The starting design is a 73-residue helical minibinder set against a YrhA family protein. Its third and fourth helices lie on a largely helical face of the target, while the start of its first helix meets an acidic loop. All structures and outcomes here are computed, so any change in binding is a prediction and has not been measured.

Target sequence: MILSFEIFTLVNTVLDRLKQYEVKKQPPLSKKSQEVFRRRVADTLSYELPPVYLGLLAVADGLDWNGIVLYASETRLRDDDELDAQGLLEANIQLRLAHTPDKDFVYFAESGMDAYRHNLAANKFEVADRVVGDSVFEPFDTAEELFQHLLTNMLNAGDDDESDF

Starting binder: RRRRRRKSFSERLESVDLENPEIRSAYDFLKSKKDSGEITKAQFLVVFLYAVAKGKLSREEIERAIEILVPRQ

In silico complex, binder last:
């Protein structure tokens, strides 16, 4: 997978922040495991994952920084059975349970208020309200634009307001 | 949006009313799928907590939700 210079720089900046704050970095997803994951998503969701998403997982299989979670290839637990990485398929179950219709979207990432998704009906990549699925905050024409926006959001300061989710 | 600590699975589980028959039934069903090996422990925990959080606790809702998790080949 080939990441643009901009996206490659952004993701490595996120990883530097994780290292600086001694936050666990997820391992890179191997090319073989990327292909297995791509096929599983194609088989279960009838969806071809964007190459840029797989390219990000090739750098780190999941990211969780600044209140934003990029879904991993699988859900993983720590030794104490707490969540280590949130898998894309399980997260899509979660968000499909929250939104109707549930089959028009594939989700890649979330925050407390936002979902990062591909709107299949509109063929748009979007930042949308995580609770009210019809409310689109930012549409994009390409996956690359969405993931660049996602990583930029991870690196920016957010509001200090917070509720559990 | 400001960063914040997400609740741990332990904290979220402590808030679940397991005396509620719908919640208990959903728990028992998903645990049986985990015990049979149809889903992993990780999948059991996250799907159960999602189902509780979203109030989607019927057997039919949970079965449809986990269809995409069950490997076939």
């Amino acid at each position: 997978m080939i990441l643009s210079f901009e996206i490659f720089t952004l993701v490595n900046t996120v990883l530097d922040r994780l290292k600086q704050y001694e936050v666990k970095k997820q391992p890179p997803l191997s090319k073989k495991s990327q292909e297995v994951f791509r096929r599983r998503v194609a088989d279960t969701l009838s969806y071809e994952l964007p190459p840029v998403y797989l390219g990000l997982l090739a750098v780190a299989d999941g990211l969780d920084w600044n209140g934003i979670v990029l879904y991993a290839s699988e859900t993983r637990l720590r030794d104490d059975d707490e969540l280590d990485a949130q898998g894309l398929l399980e997260a899509n179950i979660q968000l499909r349970l929250a939104h109707t219709p549930d089959k028009d979207f594939v989700y890649f990432a979330e925050s407390g208020m936002d979902a990062y998704r591909h709107n299949l009906a509109a063929n748009k990549f979007e930042v949308a309200d995580r609770v009210v699925g019809d409310s689109v905050f930012e549409p994009f024409d390409t996956a690359e634009e969405l993931f660049q926006h996602l990583l930029t959001n991870m690196l920016n300061a957010g509001d200090d307001d917070e509720s559990d989710f | 949006r400001r960063r914040r600590r997400r609740k741990s699975f332990s904290e979220r589980l402590e808030s679940v009313d397991l005396e509620n028959p719908e919640i208990r039934s959903a728990y028992d069903f998903l645990k049986s799928k985990k015990d049979s090996g149809e889903i992993t422990k990780a999948q059991f925990l996250v799907v159960f907590l999602y189902a509780v959080a979203k109030g989607k606790l019927s057997r039919e809702e949970i079965e449809r939700a986990i269809e995409i998790l069950v490997p076939r080949q």

The binder's fourth helix puts Ala65, Ile68 and Leu69 against a hydrophobic patch formed by target Leu45, Leu89, Ile93 and Leu97. From the third helix, Ala42 rests on target Thr75 and Leu77, while Gln43, Val46 and Tyr50 gather around target Glu90. Binder Phe9, Ser10 and Lys41 engage the loop carrying target Asp81 and Glu82. Each step makes one mutation in the template, meaning the best binder so far, and is judged against it.

Step 1, Arg4Tyr, ranks far worse than the starting design. Arg4, in the binder's basic N-terminal tail, only grazes target Asp164, whereas the tyrosine lies against target Gly112. Losing a positive charge near an acidic target could play a part, but such a faint original contact does not explain so large a drop.

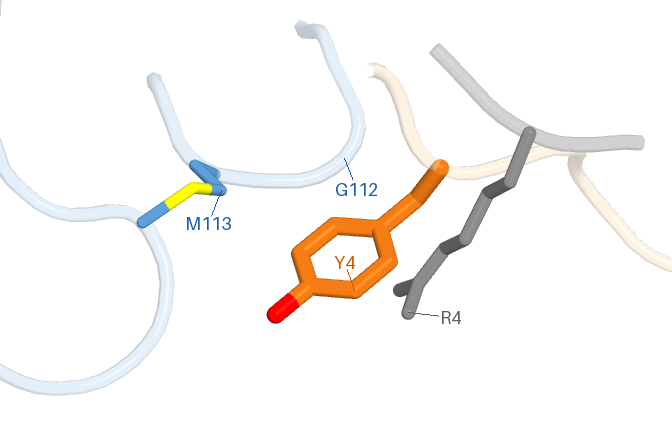
Arg4Tyr near target Gly112 and Met113, with the old binder laid onto the new pose, the old side chain gray, the new one orange and target residues blue. Each close-up shows one of several predicted models, with close polar atoms joined by dashes; the description keeps to bonds found in a majority of the models.

Step 2 is Glu61Val, which is expected to give a weaker binder. Glu61, on the fourth helix, has no lasting contact with the target, and valine gains one with target Leu97. That looks attractive, so the contacts do not account for the result. One possibility is that valine, being branched close to the backbone, supports the helix less well than glutamate.

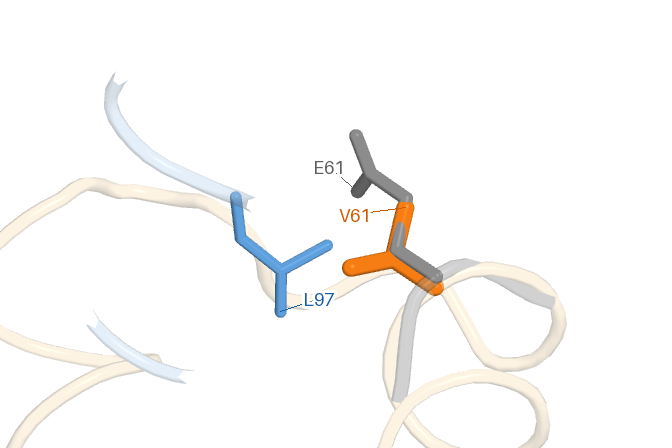
Glu61Val beside target Leu97.

With Lys54Ala in step 3, the design ranks far better and becomes the template. The lysine on the third helix lay against target Gln94 and Ala98. Alanine sits on target Leu97 instead, and binder Lys56 gains a hydrogen bond to that leucine's backbone. A small, helix-friendly methyl group probably lets this part of the binder settle more snugly than a long, charged side chain does.

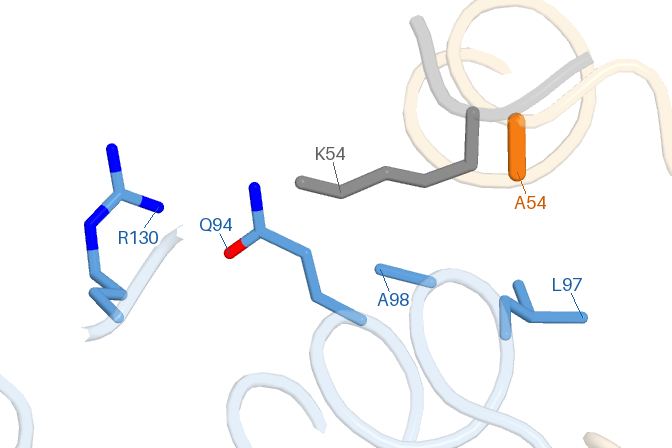
Lys54Ala with target Gln94, Leu97, Ala98 and Arg130.

Step 4 tries Ile68Leu, and a much weaker binder is expected. On the fourth helix, isoleucine nestles against target Leu45, Leu89 and Ile93 while its backbone hydrogen-bonds to target Thr44. Leucine touches only Thr44, and the binder shifts. Its Arg6 picks up target Val69 and Gln86, but Gln43 loses target Glu90 and Tyr50 loses its hydrogen bond to Gln86. The two side chains are isomers, so the patch appears to be selective about shape.

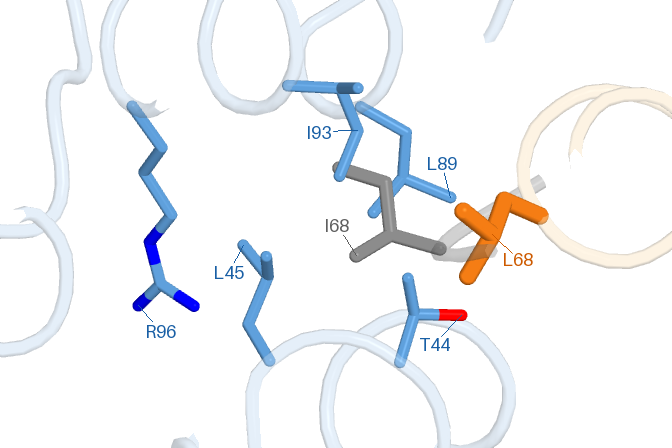
Ile68Leu with target Thr44, Leu45, Leu89, Ile93 and Arg96.

Arg4Tyr returns in step 5, now alongside Ala54, and ranks about level with the template, which is kept. Here the arginine only brushes target Glu162, and the tyrosine finds no consistent partner. The contacts leave the difference from step 1 unexplained, but it shows that a result on one template need not transfer to another.

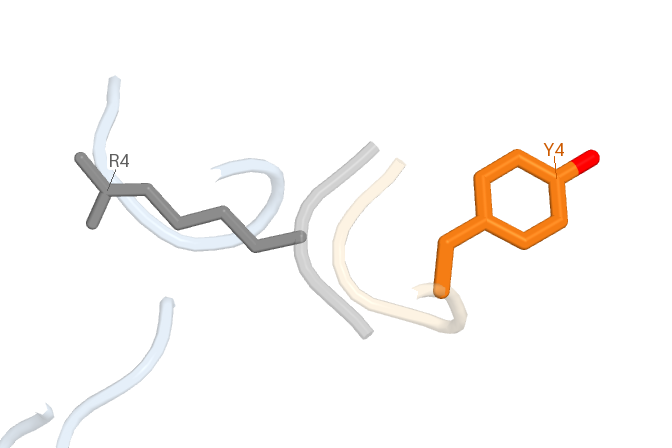
Arg4Tyr, with the old binder laid onto the new pose and no target residue close enough to draw.

In step 6, Phe9Pro ranks far worse. Phe9, in the first helix, leans on target Leu77, Glu82 and Leu83 and makes a backbone hydrogen bond to Glu82. The proline variant cannot be placed on the target with confidence. Proline has no backbone NH and restricts the local geometry, so it may disrupt that hydrogen bond.

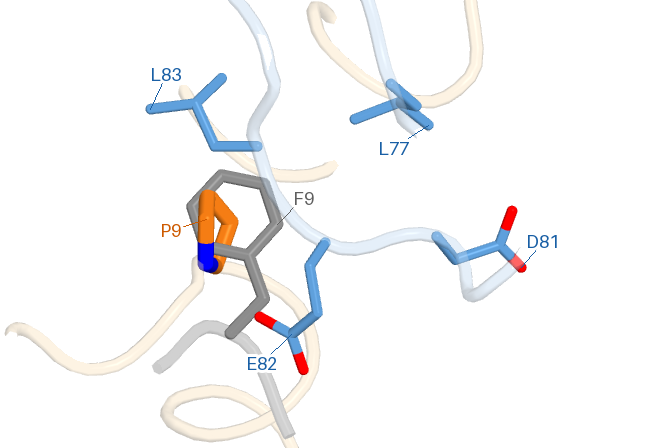
Phe9Pro laid onto the earlier design's pose, near target Leu77, Asp81, Glu82 and Leu83.

Gln43Met, step 7, is expected to be a much weaker binder. The glutamine on the third helix both lies against target Glu90 and hydrogen-bonds to it, and with methionine no reliable bound arrangement emerges. Methionine is similar in size but cannot donate a hydrogen bond to a carboxylate, which suggests that the polar amide matters.

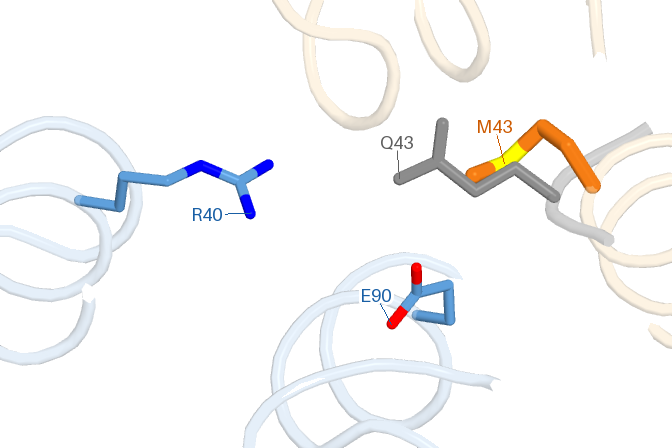
Gln43Met beside target Arg40 and Glu90.

Step 8, Arg4Ile, leaves the ranking essentially unchanged and is not kept. The tail gives up its glancing contact with target Glu162, and isoleucine makes no stable contact in return. Little seems to be lost or gained.

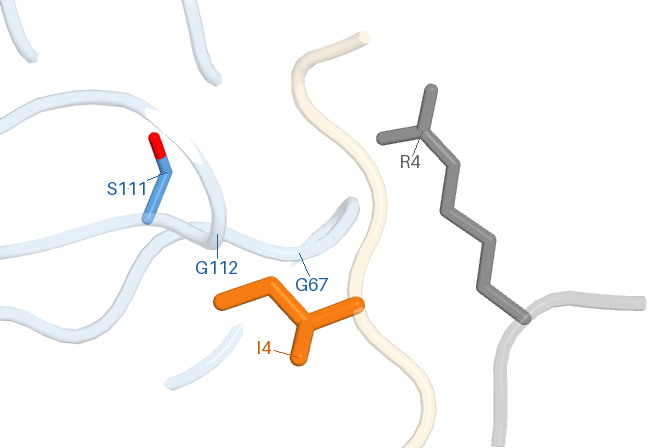
Arg4Ile near target Gly67, Ser111 and Gly112, with the old binder laid onto the new pose.

Step 9 brings Gln43Arg, which ranks far worse. Arginine might seem a natural partner for target Glu90, yet replacing the glutamine that bonds to it leaves the binder's placement uncertain. Taken with methionine, this suggests that the site needs a hydrogen-bond donor of the right length. Arginine may be too bulky, or be repelled by nearby target Arg40.

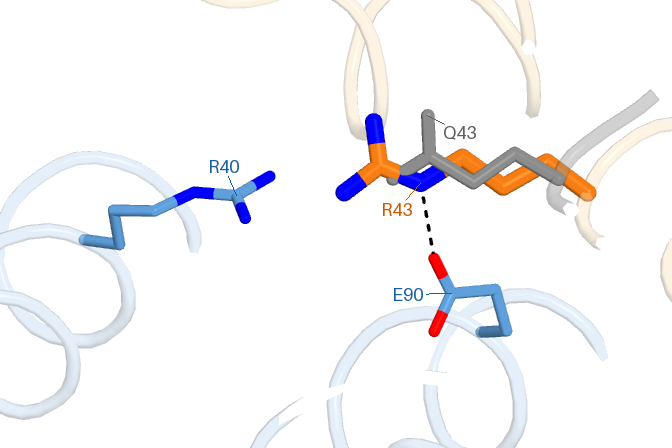
Gln43Arg beside target Arg40 and Glu90.

For Ser8Arg in step 10, predicted binding is about the same, so the template stays. Ser8, just ahead of the first helix, hardly reaches target Glu82. Arginine lies along it and forms salt bridges with both it and target Asp80, but also approaches the positive target Arg78. That repulsion, plus the cost of stripping water from charged groups, may cancel the gain.

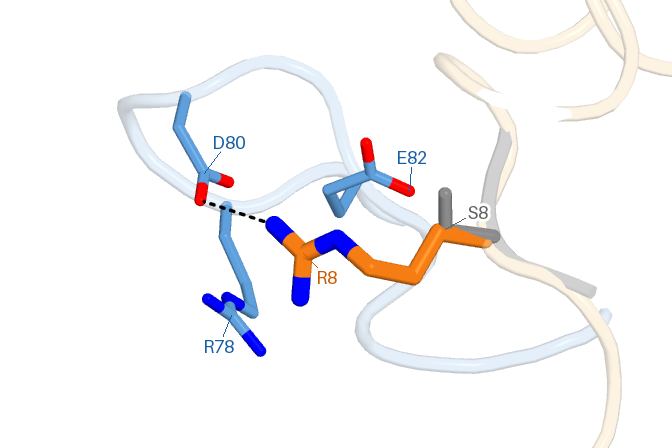
Ser8Arg with target Arg78, Asp80 and Glu82.

Step 11 is Ile68Tyr, and the variant ranks far worse. Tyrosine touches target Thr44 and Ile93 but loses isoleucine's contacts with target Leu45 and Leu89 and the backbone hydrogen bond. Binder Arg6 again gains target Val69 and Gln86, while Tyr50 comes away from target Glu90, and Ala54 and Ala65 from target Leu97. The large ring probably fits the patch poorly and loosens the neighboring packing.

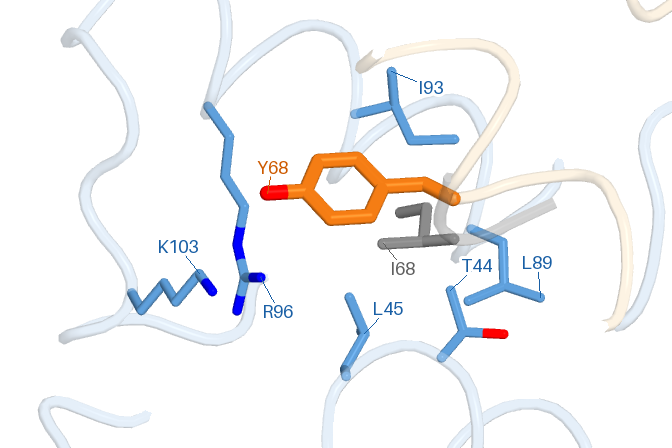
Ile68Tyr with target Thr44, Leu45, Leu89, Ile93, Arg96 and Lys103.

Ala54Gly, in step 12, is expected to make a far weaker binder. It removes the methyl group that rests on target Leu97, and the modelled complex is no longer dependable. Glycine also makes helices more flexible. The benefit of alanine over lysine therefore seems to involve some packing or helix support as well as smaller size.

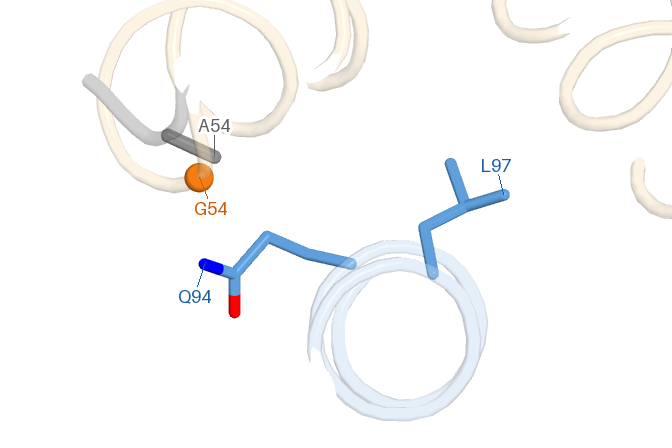
Ala54Gly next to target Gln94 and Leu97.

Step 13, Arg4Gln, ranks much like the template and is not carried forward. Glutamine has no regular partner to replace arginine's light touch on target Glu162. Binder Ser8 gains a hydrogen bond to target Glu82, with no evident benefit. On this template, aromatic, aliphatic and polar replacements at position 4 all fare alike.

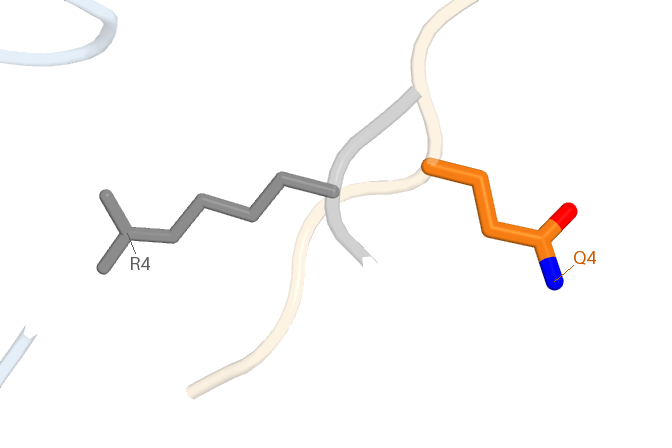
Arg4Gln, with the old binder laid onto the new pose and no target residue within drawing distance.

In step 14, Ala42Gly ranks far worse. Alanine on the third helix fits against target Thr75 and Leu77, and without its methyl group the binder has no clearly defined position on the target. As at position 54, lost packing and a less stable helix are both plausible causes, and this mutation cannot separate them.

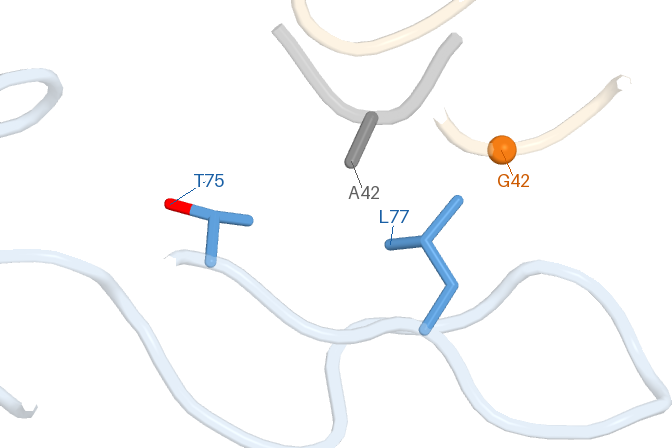
Ala42Gly next to target Thr75 and Leu77.

Step 15, Phe9Asn, is expected to give a stronger binder and becomes the template, with Ala54 retained. Asparagine gives up the ring's contacts with target Leu77 and Leu83, but keeps both the packing and the backbone hydrogen bond with target Glu82. It adds a hydrogen bond to the backbone of target Asp81, and the binder's own Leu45 now rests on target Leu77. Set beside the proline result, this suggests that hydrogen bonding to the loop matters more here than hydrophobic bulk.

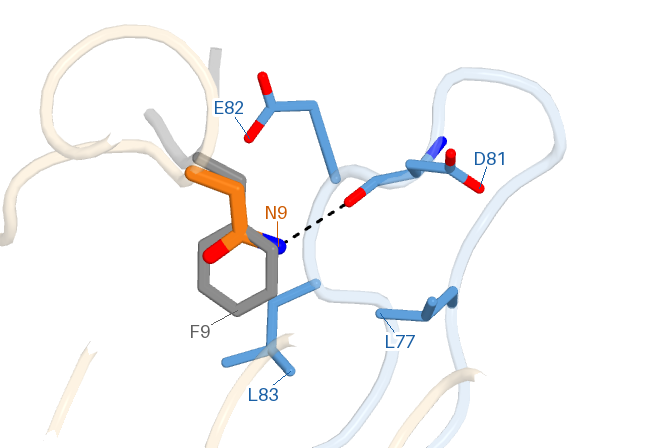
Phe9Asn with target Leu77, Asp81, Glu82 and Leu83.

With Lys56Asp in step 16, the design ranks far worse. Lys56, in the loop between the third and fourth helices, lies against target Leu97 and hydrogen-bonds to its backbone. The aspartate variant yields no trustworthy placement. A likely reason is that this short, negative side chain can neither donate to a backbone carbonyl nor supply lysine's long hydrocarbon stem.

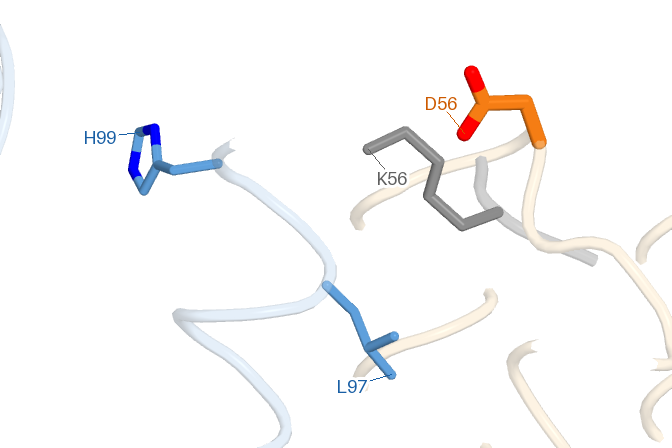
Lys56Asp near target Leu97 and His99.

The best design overall is Lys54Ala+Phe9Asn, which ranks far better than the start and has a confidently predicted interface.

Final binder: RRRRRRKSNSERLESVDLENPEIRSAYDFLKSKKDSGEITKAQFLVVFLYAVAAGKLSREEIERAIEILVPRQ

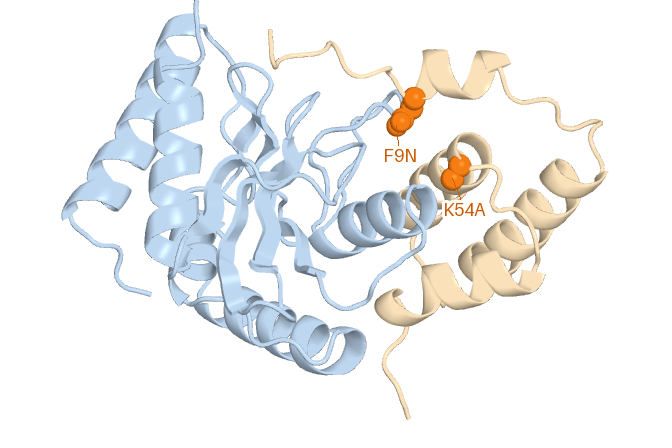
The whole final complex, with the target pale blue, the binder pale orange and the side chains of Lys54Ala+Phe9Asn as orange spheres.

For this target, the predictions favor a binder that covers the hydrophobic patch with closely fitting side chains: Ile68 on target Leu45, Leu89 and Ile93, Val47 and Leu69 on Ile93, and the small Ala54 and Ala65 on Leu97. Binder Ala42 similarly suits target Thr75 and Leu77. Around this packing they favor well-placed hydrogen bonds, from Gln43 to target Glu90, from Lys56 to the backbone of target Leu97, and from Asn9 to the target loop at Asp81 and Glu82. Binder Ser10, Lys41, Leu45, Val46 and Tyr50 also line the interface, though like Val47, Ala65 and Leu69 they are untested by mutation.

The predictions argue against glycine at binder positions 42 and 54, lysine at 54, proline at 9, methionine or arginine at 43, aspartate at 56, valine at 61, and leucine or tyrosine at 68. Replacing Arg4 or adding salt bridges from position 8 brings no predicted gain.